# Side-chain swaps in a minibinder against a Rhodococcus DUF4232 protein

The target was a DUF4232 domain-containing protein from Rhodococcus.

Target sequence: MRITNTGDAPTTVTSVALDSPGFDAAPETRREVQLGPGNRIDVEAGYGAVRCDTAPEPAFALIGVAGASPARVPLATPYDVLGRIHDSDCAAEDLEKAAPVTLIPAPAPPEPTAPLPAQLVVSRGTASGDIRLDEVGGSVLYAVRGALPATMPADQDRLSVDITIDAARCDPHALAEAKKPFVFPLWIAVGSSEPEYSRIPVSEENRRILTNYLTETCDARR

Starting binder sequence: MRYFYLYFEDGVPELAWTESDEIELDPDVIYIVPVVRIKKKPDGSVEYESSVAYATADELNDEN

Folding the sequences together gives this model.
């Protein structure tokens, strides 16, 4: 979201959030951004978990301004952008129920600069038919490779795919500024459906393992 | 953060988005940016106006 001060005096933005009936409320993002006249800032508007039984519109921005009452400003959502996010998040939630995914990394690489071995395990949830893992991607900090595509036949309840996770970037800029280092894209097809977008769930323990791996591997490469 | 953008396929605009703050912005697409304009008046009241901006990667990377 872009916030612009069109007034003739400095103004401070203290908070920003999305207010949509299709999503849970997120905690307001506390910001102390002073905007001079004519200045602008790009800021995240936070939102919570999707509510798949409720339409996401009408949508509002909740904006705190210093010295003023909080505002609930109607948002323009051209090209059905918020509806498309809502549909995508709901499809991802349904996919997680149909074919749950677990990441099981090794505790350490076999050698100090080697890629970290891991297993990507798919379980049969509500899905019937074949389940195919089509593609997996890395994040800004991690490269992911594996023997994909791979298929769980309809008569099986579990598929384990061997993958490797490698340090994609070790430069101090990337390490210091990475905001979402654990977002790993995943495409899954259930039955005869087209592949659907998902994410590898990364537990707090697995975040710690990946962080330790990245730190040690990047240090060894310096 | 999600960035919404338009790309063109056979002259037809298509909508897409990205899922990461850390991904370099694509120089070949047009981003859709929700905009709120705020105006604080001398009496302490605030006016708001919402709209949409369409921006390139270079325009999004510009400083305030």
């Amino acid at each position: 979201m872009r916030i612009t001060n069109t007034g003739d005096a400095p103004t401070t933005v203290t908070s920003v959030a999305l207010d949509s009936p299709g999503f849970d409320a997120a905690p307001e993002t506390r910001r102390e951004v002073q905007l001079g006249p004519g200045n602008r800032i790009d800021v995240e508007a936070g939102y919570g978990a999707v509510r798949c039984d409720t339409a996401p519109e009408p949508a509002f921005a909740l904006i705190g301004v210093a010295g003023a009452s909080p505002a609930r400003v109607p948002l323009a959502t051209p090209y059905d952008v918020l509806g498309r996010i809502h549909d995508s998040d709901c499809a991802a939630e349904d996919l997680e129920k149909a074919a749950p995914v677990t990441l099981i990394p090794a505790p350490a690489p076999p050698e100090p600069t080697a890629p970290l071995p891991a297993q990507l395990v798919v379980s049969r949830g509500t899905a019937s038919g074949d389940i195919r893992l089509d593609e997996v991607g890395g994040s800004v900090l991690y490269a992911v490779r594996g023997a994909l595509p791979a298929t769980m036949p309809a008569d099986q309840d579990r598929l384990s795919v061997d993958i490797t996770i490698d340090a994609a970037r070790c430069d101090p800029h990337a390490l210091a500024e990475a905001k979402k280092p654990f977002v790993f894209p995943l495409w899954i097809a259930v039955g005869s459906s087209e592949p659907e977008y998902s994410r590898i769930p990364v537990s707090e323990e697995n975040r710690r393992i990946l962080t330790n791996y990245l730190t040690e591997t990047c240090d060894a490469r310096r | 953060m999600r960035y919404f953008y338009l790309y063109f396929e056979d002259g037809v605009p298509e909508l897409a988005w990205t899922e990461s703050d850390e991904i370099e912005l694509d120089p070949d697409v047009i981003y859709i940016v929700p905009v709120v304009r705020i105006k604080k008046k001398p009496d302490g009241s605030v006016e708001y106006e919402s709209s949409v901006a369409y921006a390139t990667a270079d325009e999004l990377n510009d400083e305030n």

All structures and effects on binding described here were predicted by computer, and none was measured in a laboratory.

## Mutant 1: A16V

The swap A16V, in the binder's second strand, left the modelled interaction about as strong as in the starting design, which remained the baseline. Neither alanine nor valine made lasting contact with the target, so the added methyl groups probably had nothing to bury themselves against there.

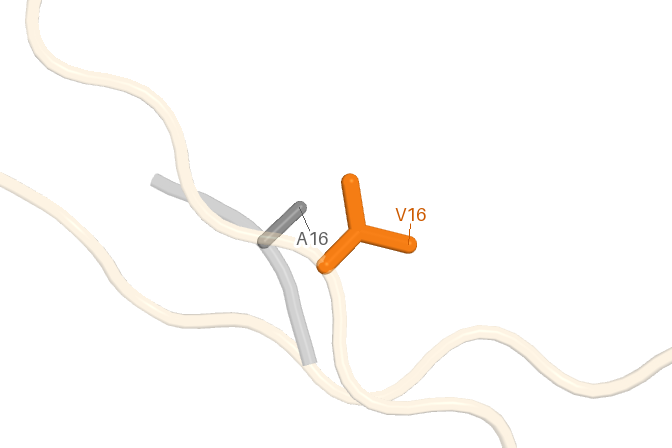
A16V, with the old side chain in gray and the new in orange; target residues, blue in the close-ups, are here too distant to be drawn. These views use one predicted model apiece and draw its polar contacts as dashes; only those that persist from model to model count as bonds in the text.

## Mutant 2: D21K

Reversing a binder loop charge with D21K had a neutral predicted effect, and the baseline stood. The aspartate had lain against target K179 and near the like charge of target E44. Lysine removed that possible repulsion but found no regular partner, which may explain the lack of benefit.

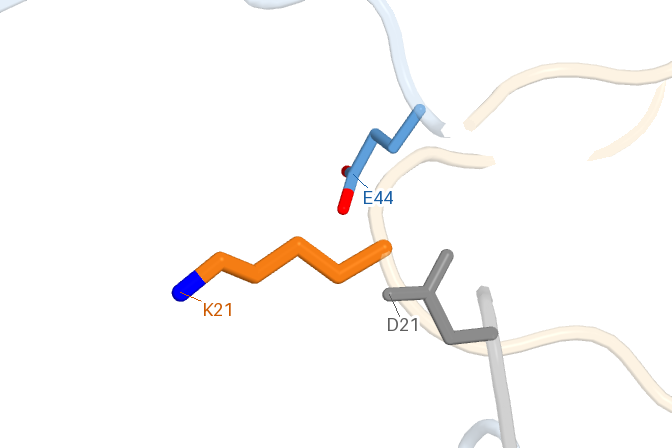
D21K near target E44, with the old binder overlaid on the new pose.

## Mutant 3: F8L

With F8L in the binder's first strand, the modelled interaction got stronger, and this mutant became the baseline. Phenylalanine had made no consistent contact, whereas leucine rested against target Y79. The smaller, branched side chain may have fitted that ring better, although contacts also shifted elsewhere, including a new hydrogen bond from binder R2 to target S88.

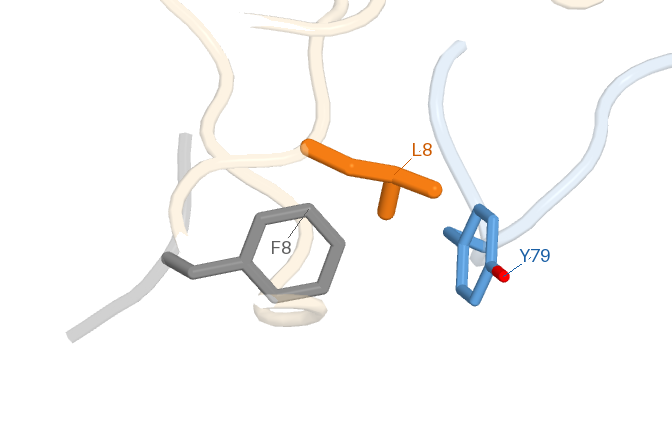
F8L and target Y79, with the old binder overlaid on the new pose.

## Mutant 4: P13L

The predicted effect of P13L, in the binder's second strand, was negative, so proline stayed. In the baseline it lay against target Y79, a contact that leucine did not keep. The compact, rigid proline ring probably suited this spot better than a longer, flexible side chain.

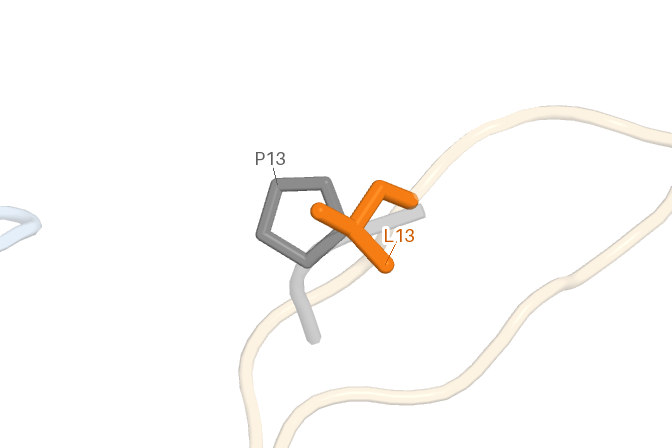
P13L, with the old binder overlaid on the new pose and no target residue near enough to draw.

## Mutant 5: S50V

S50V, in the binder's fourth strand, weakened the modelled interaction and was dropped. Serine had formed a hydrogen bond to the backbone of target P74. Valine has no hydroxyl and only grazed target V73 and P74, so it apparently gave up a polar contact with little packing in return.

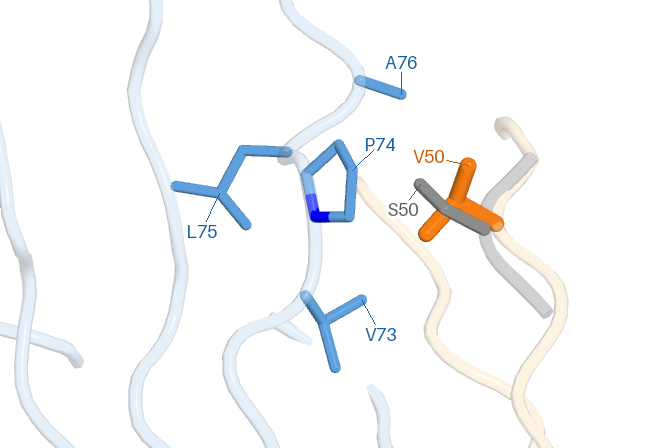
S50V beside target V73, P74, L75 and A76.

## Mutant 6: Y48G

On the same strand, Y48G had a negative predicted effect, and the baseline was kept. Tyrosine had covered target V73 and P74 and hydrogen-bonded to the backbone of target R72. Glycine merely brushed V73. The lost nonpolar surface was a likely cause, and glycine's flexibility may also have loosened the strand.

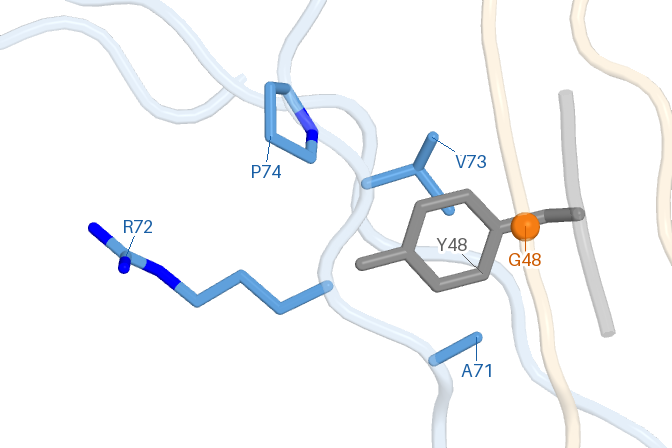
Y48G with target A71, R72, V73 and P74.

## Mutant 7: Y48D

The modelled interaction got weaker with Y48D at the same binder position, so tyrosine was again retained. This mutant could not be placed reliably on the target, leaving its contacts unknown. A short, charged side chain was presumably a poor substitute for a ring lying over the nonpolar target residues V73 and P74.

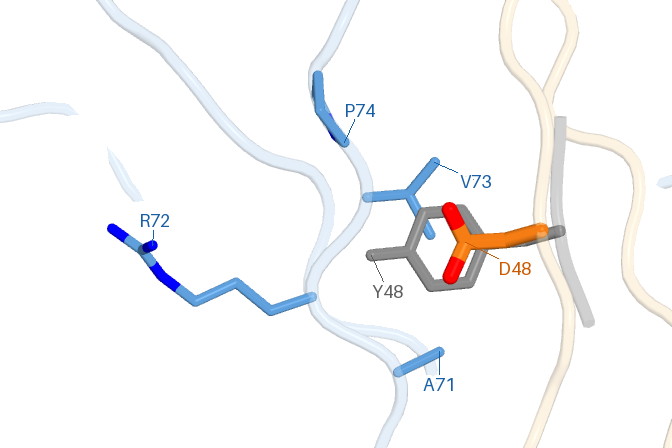
Y48D with target A71, R72, V73 and P74.

## Mutant 8: W17V and D62F

Pairing W17V, in the binder's second strand, with D62F, in its C-terminal loop, made the modelled interaction far stronger. Both swaps entered the baseline.

Binder D62 had scarcely reached target R40, whereas phenylalanine lay along target D42, V43 and E44. An uncharged ring plausibly suited this acidic stretch better than another carboxylate would. Binder W17 had leaned on target W187 and Y197, while valine instead made a hydrogen bond through its backbone to target K180. Binder M1 also moved onto target A26, P27 and G46, suggesting a wider rearrangement. Neither swap was tested alone, so the gain belonged to the pair.

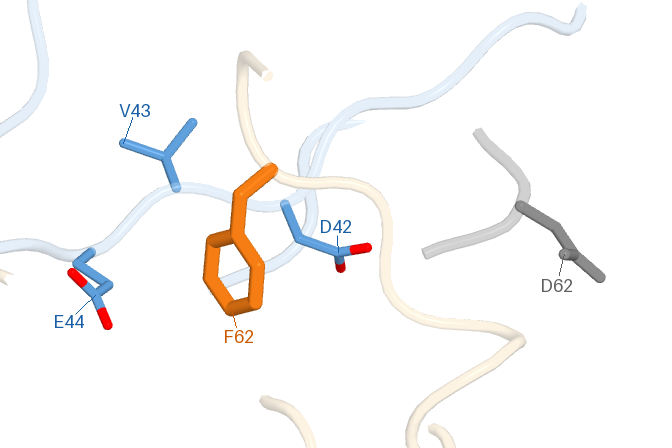
D62F with target D42, V43 and E44, the old binder overlaid on the new pose.

## Mutant 9: V33S

V33S, in the binder's third strand, made no appreciable difference to the modelled interaction and was not adopted. Valine had touched target M1 and R2, and serine held neither contact. That packing therefore seemed to contribute little.

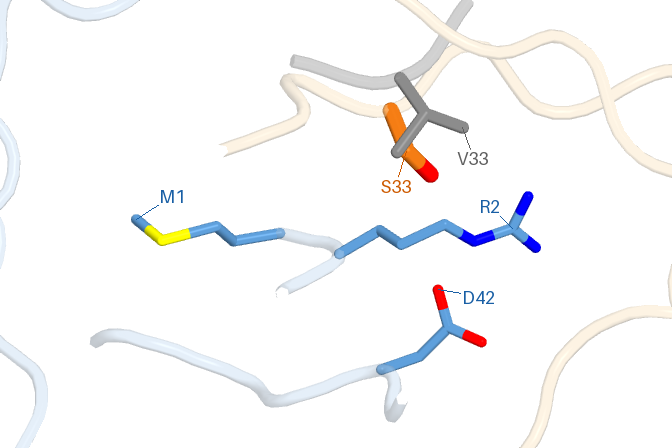
V33S with target M1, R2 and D42.

## Mutant 10: R2K and V52Y

The predicted effect was neutral when R2K, in the binder's N-terminal loop, was combined with V52Y in its fourth strand, and neither was carried forward. Like arginine, lysine formed a salt bridge with target D89 and both packing and backbone contacts with target Y47, but it lost the hydrogen bond to the backbone of target G48. Tyrosine kept valine's contact with target P78 and added A76. These changes may each have been minor, or may have cancelled.

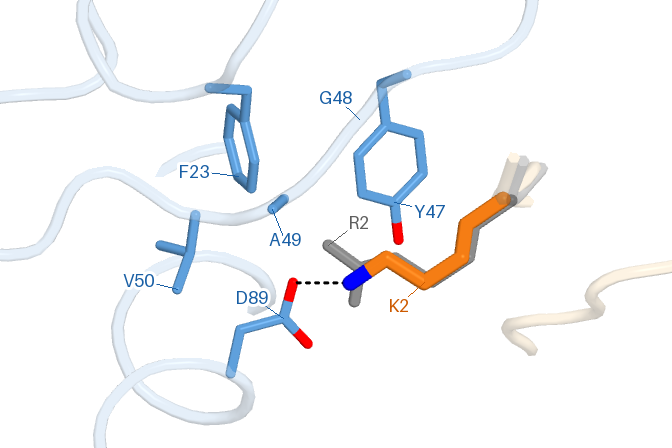
R2K among target F23, Y47, G48, A49, V50 and D89.

## Mutant 11: L8Y

L8Y, in the binder's first strand, had a strongly negative predicted effect, and leucine remained. In this baseline leucine only skimmed target Y79, and tyrosine made no persistent contact, a local difference too small to explain the result. Binder M1, however, lost its contacts with target A26, P27 and G46. Since phenylalanine had also fared worse than leucine, an aromatic ring here may have disturbed how the binder sat.

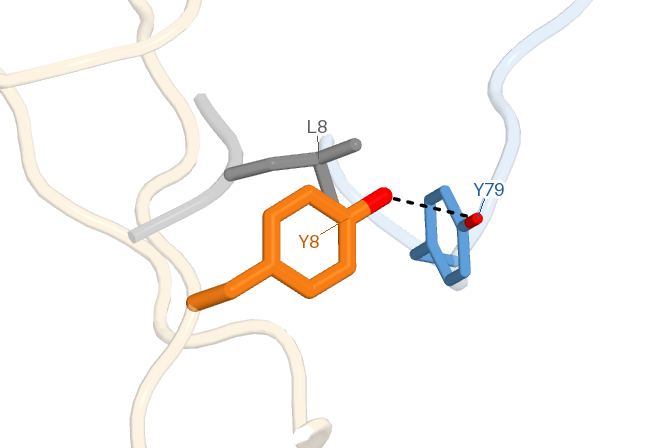
L8Y and target Y79, with the old binder overlaid on the new pose.

## Mutant 12: Y5N and S50F

Together, Y5N in the binder's first strand and S50F in its fourth left the modelled interaction essentially unchanged, and the baseline stood. Asparagine lost the tyrosine's hydrogen bond to target E44. Phenylalanine gave up serine's hydrogen bonds to the backbone of target P74 and A76 but settled against L75 and A76. Unlike valine in mutant 5, it may have buried enough surface to compensate, although the second swap and the different baseline blurred that comparison.

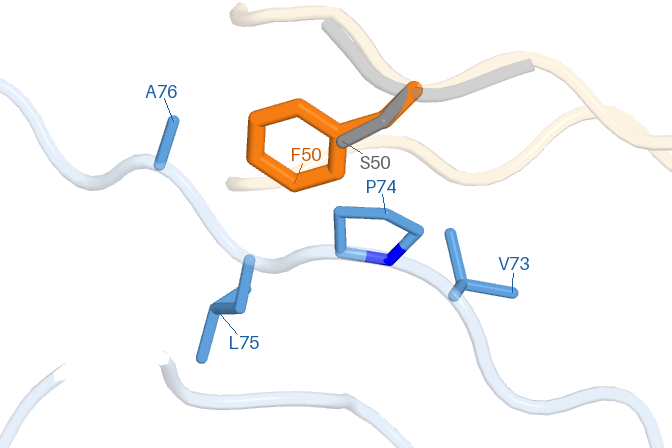
S50F beside target V73, P74, L75 and A76.

## Mutant 13: V35Y and K39Q

Two swaps in the binder's third strand, V35Y and K39Q, had a neutral predicted effect and were set aside. Tyrosine preserved valine's contact with target R2 and added packing and a hydrogen bond with target T4. Glutamine met target T6 and G7 just as lysine had. The added contacts brought no evident reward, perhaps because a surface hydrogen bond largely replaces one made with water.

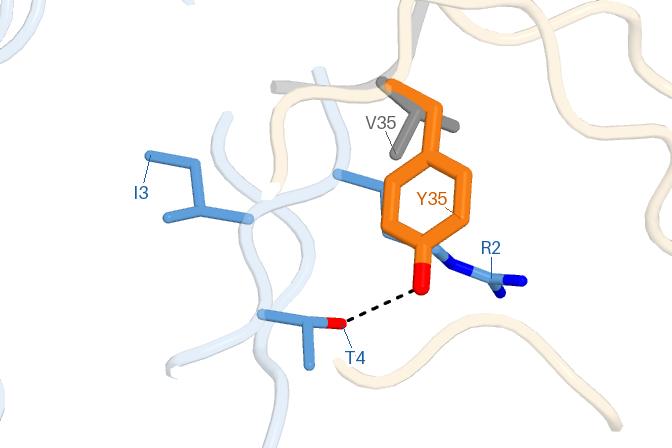
V35Y with target R2, I3 and T4.

## Mutant 14: R37S

After R37S, also in the third strand, the modelled interaction got stronger, and the swap joined the baseline. Arginine had rested on target T6, while serine made only glancing contact with T4 and T6, so local contacts did not explain the gain. The shorter side chain may have let the binder settle differently. Binder V17, I32 and Y48 gained contacts with target I85, P78 and V65 respectively, although other contacts were lost.

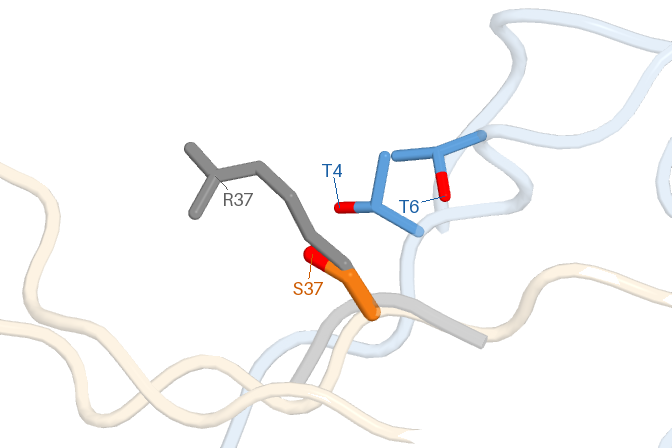
R37S beside target T4 and T6.

## Mutant 15: I38S and L60N

Combining I38S, in the binder's third strand, with L60N, in its C-terminal loop, made the modelled interaction far weaker, and neither was kept. Serine retained the backbone hydrogen bonds to target T4 and T6 and even added polar contacts, but it lost isoleucine's packing against target I3. At binder position 60, leucine's contact with target D42 gave way to asparagine's with I41. Reduced hydrophobic burial was a plausible cause, though the loss could not be assigned to either swap alone.

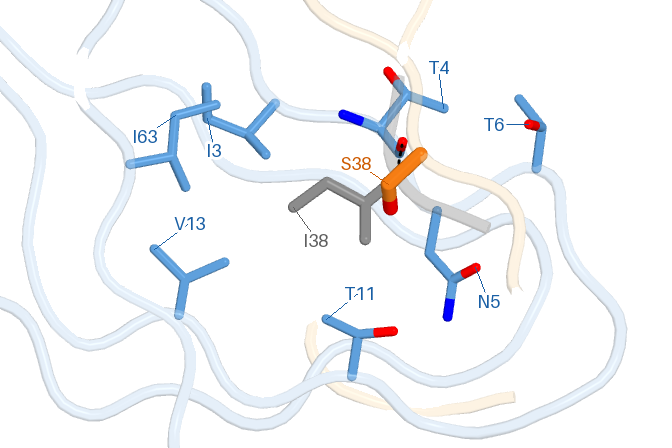
I38S among target I3, T4, N5, T6, T11, V13 and I63.

## The final design

The best design overall was mutant 14, which carried F8L, W17V, R37S and D62F. Its modelled interaction was far stronger than that of the starting design, and its interface was predicted with confidence.

Final binder sequence: MRYFYLYLEDGVPELAVTESDEIELDPDVIYIVPVVSIKKKPDGSVEYESSVAYATADELNFEN

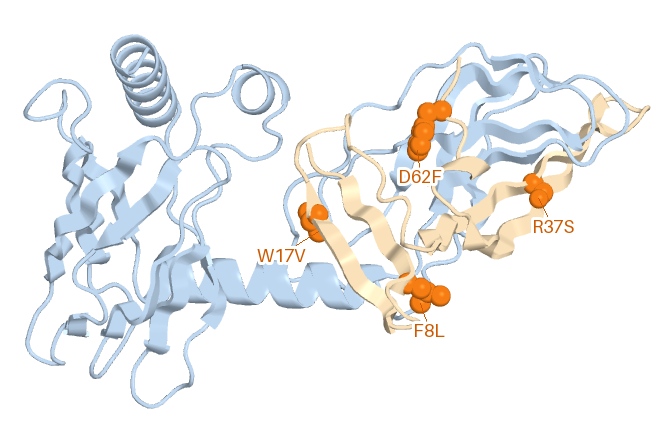
The final complex, with the target in pale blue, the binder in pale orange and the side chains that differ from the start as orange spheres.

## What the predictions favored

The favored binder paired its third strand with the target, joining the backbones of binder P34, V36 and I38 to those of target R2, T4 and T6. Nonpolar contacts extended the interface, with binder F4, L6 and L15 against the target helix bearing V81 and I85. A positive side chain at binder position 2, arginine or lysine, met target D89.

Among the binder positions varied, the predictions preferred tyrosine at 48 over target V73, proline at 13 beside target Y79, leucine at 8 and serine at 37. They strongly favored valine at 17 together with phenylalanine at 62, the latter lying along target D42 to E44. Position 50 accepted a hydrogen-bonding serine or, alongside Y5N, a broad phenylalanine. The swaps tried at 16, 21, 33, 35, 39 and 52 made little difference.

The predictions argued against an aromatic ring at binder position 8, leucine at 13, glycine or aspartate at 48 and valine at 50. They also disfavored making 38 and 60 polar together, even though that added hydrogen bonds to the target.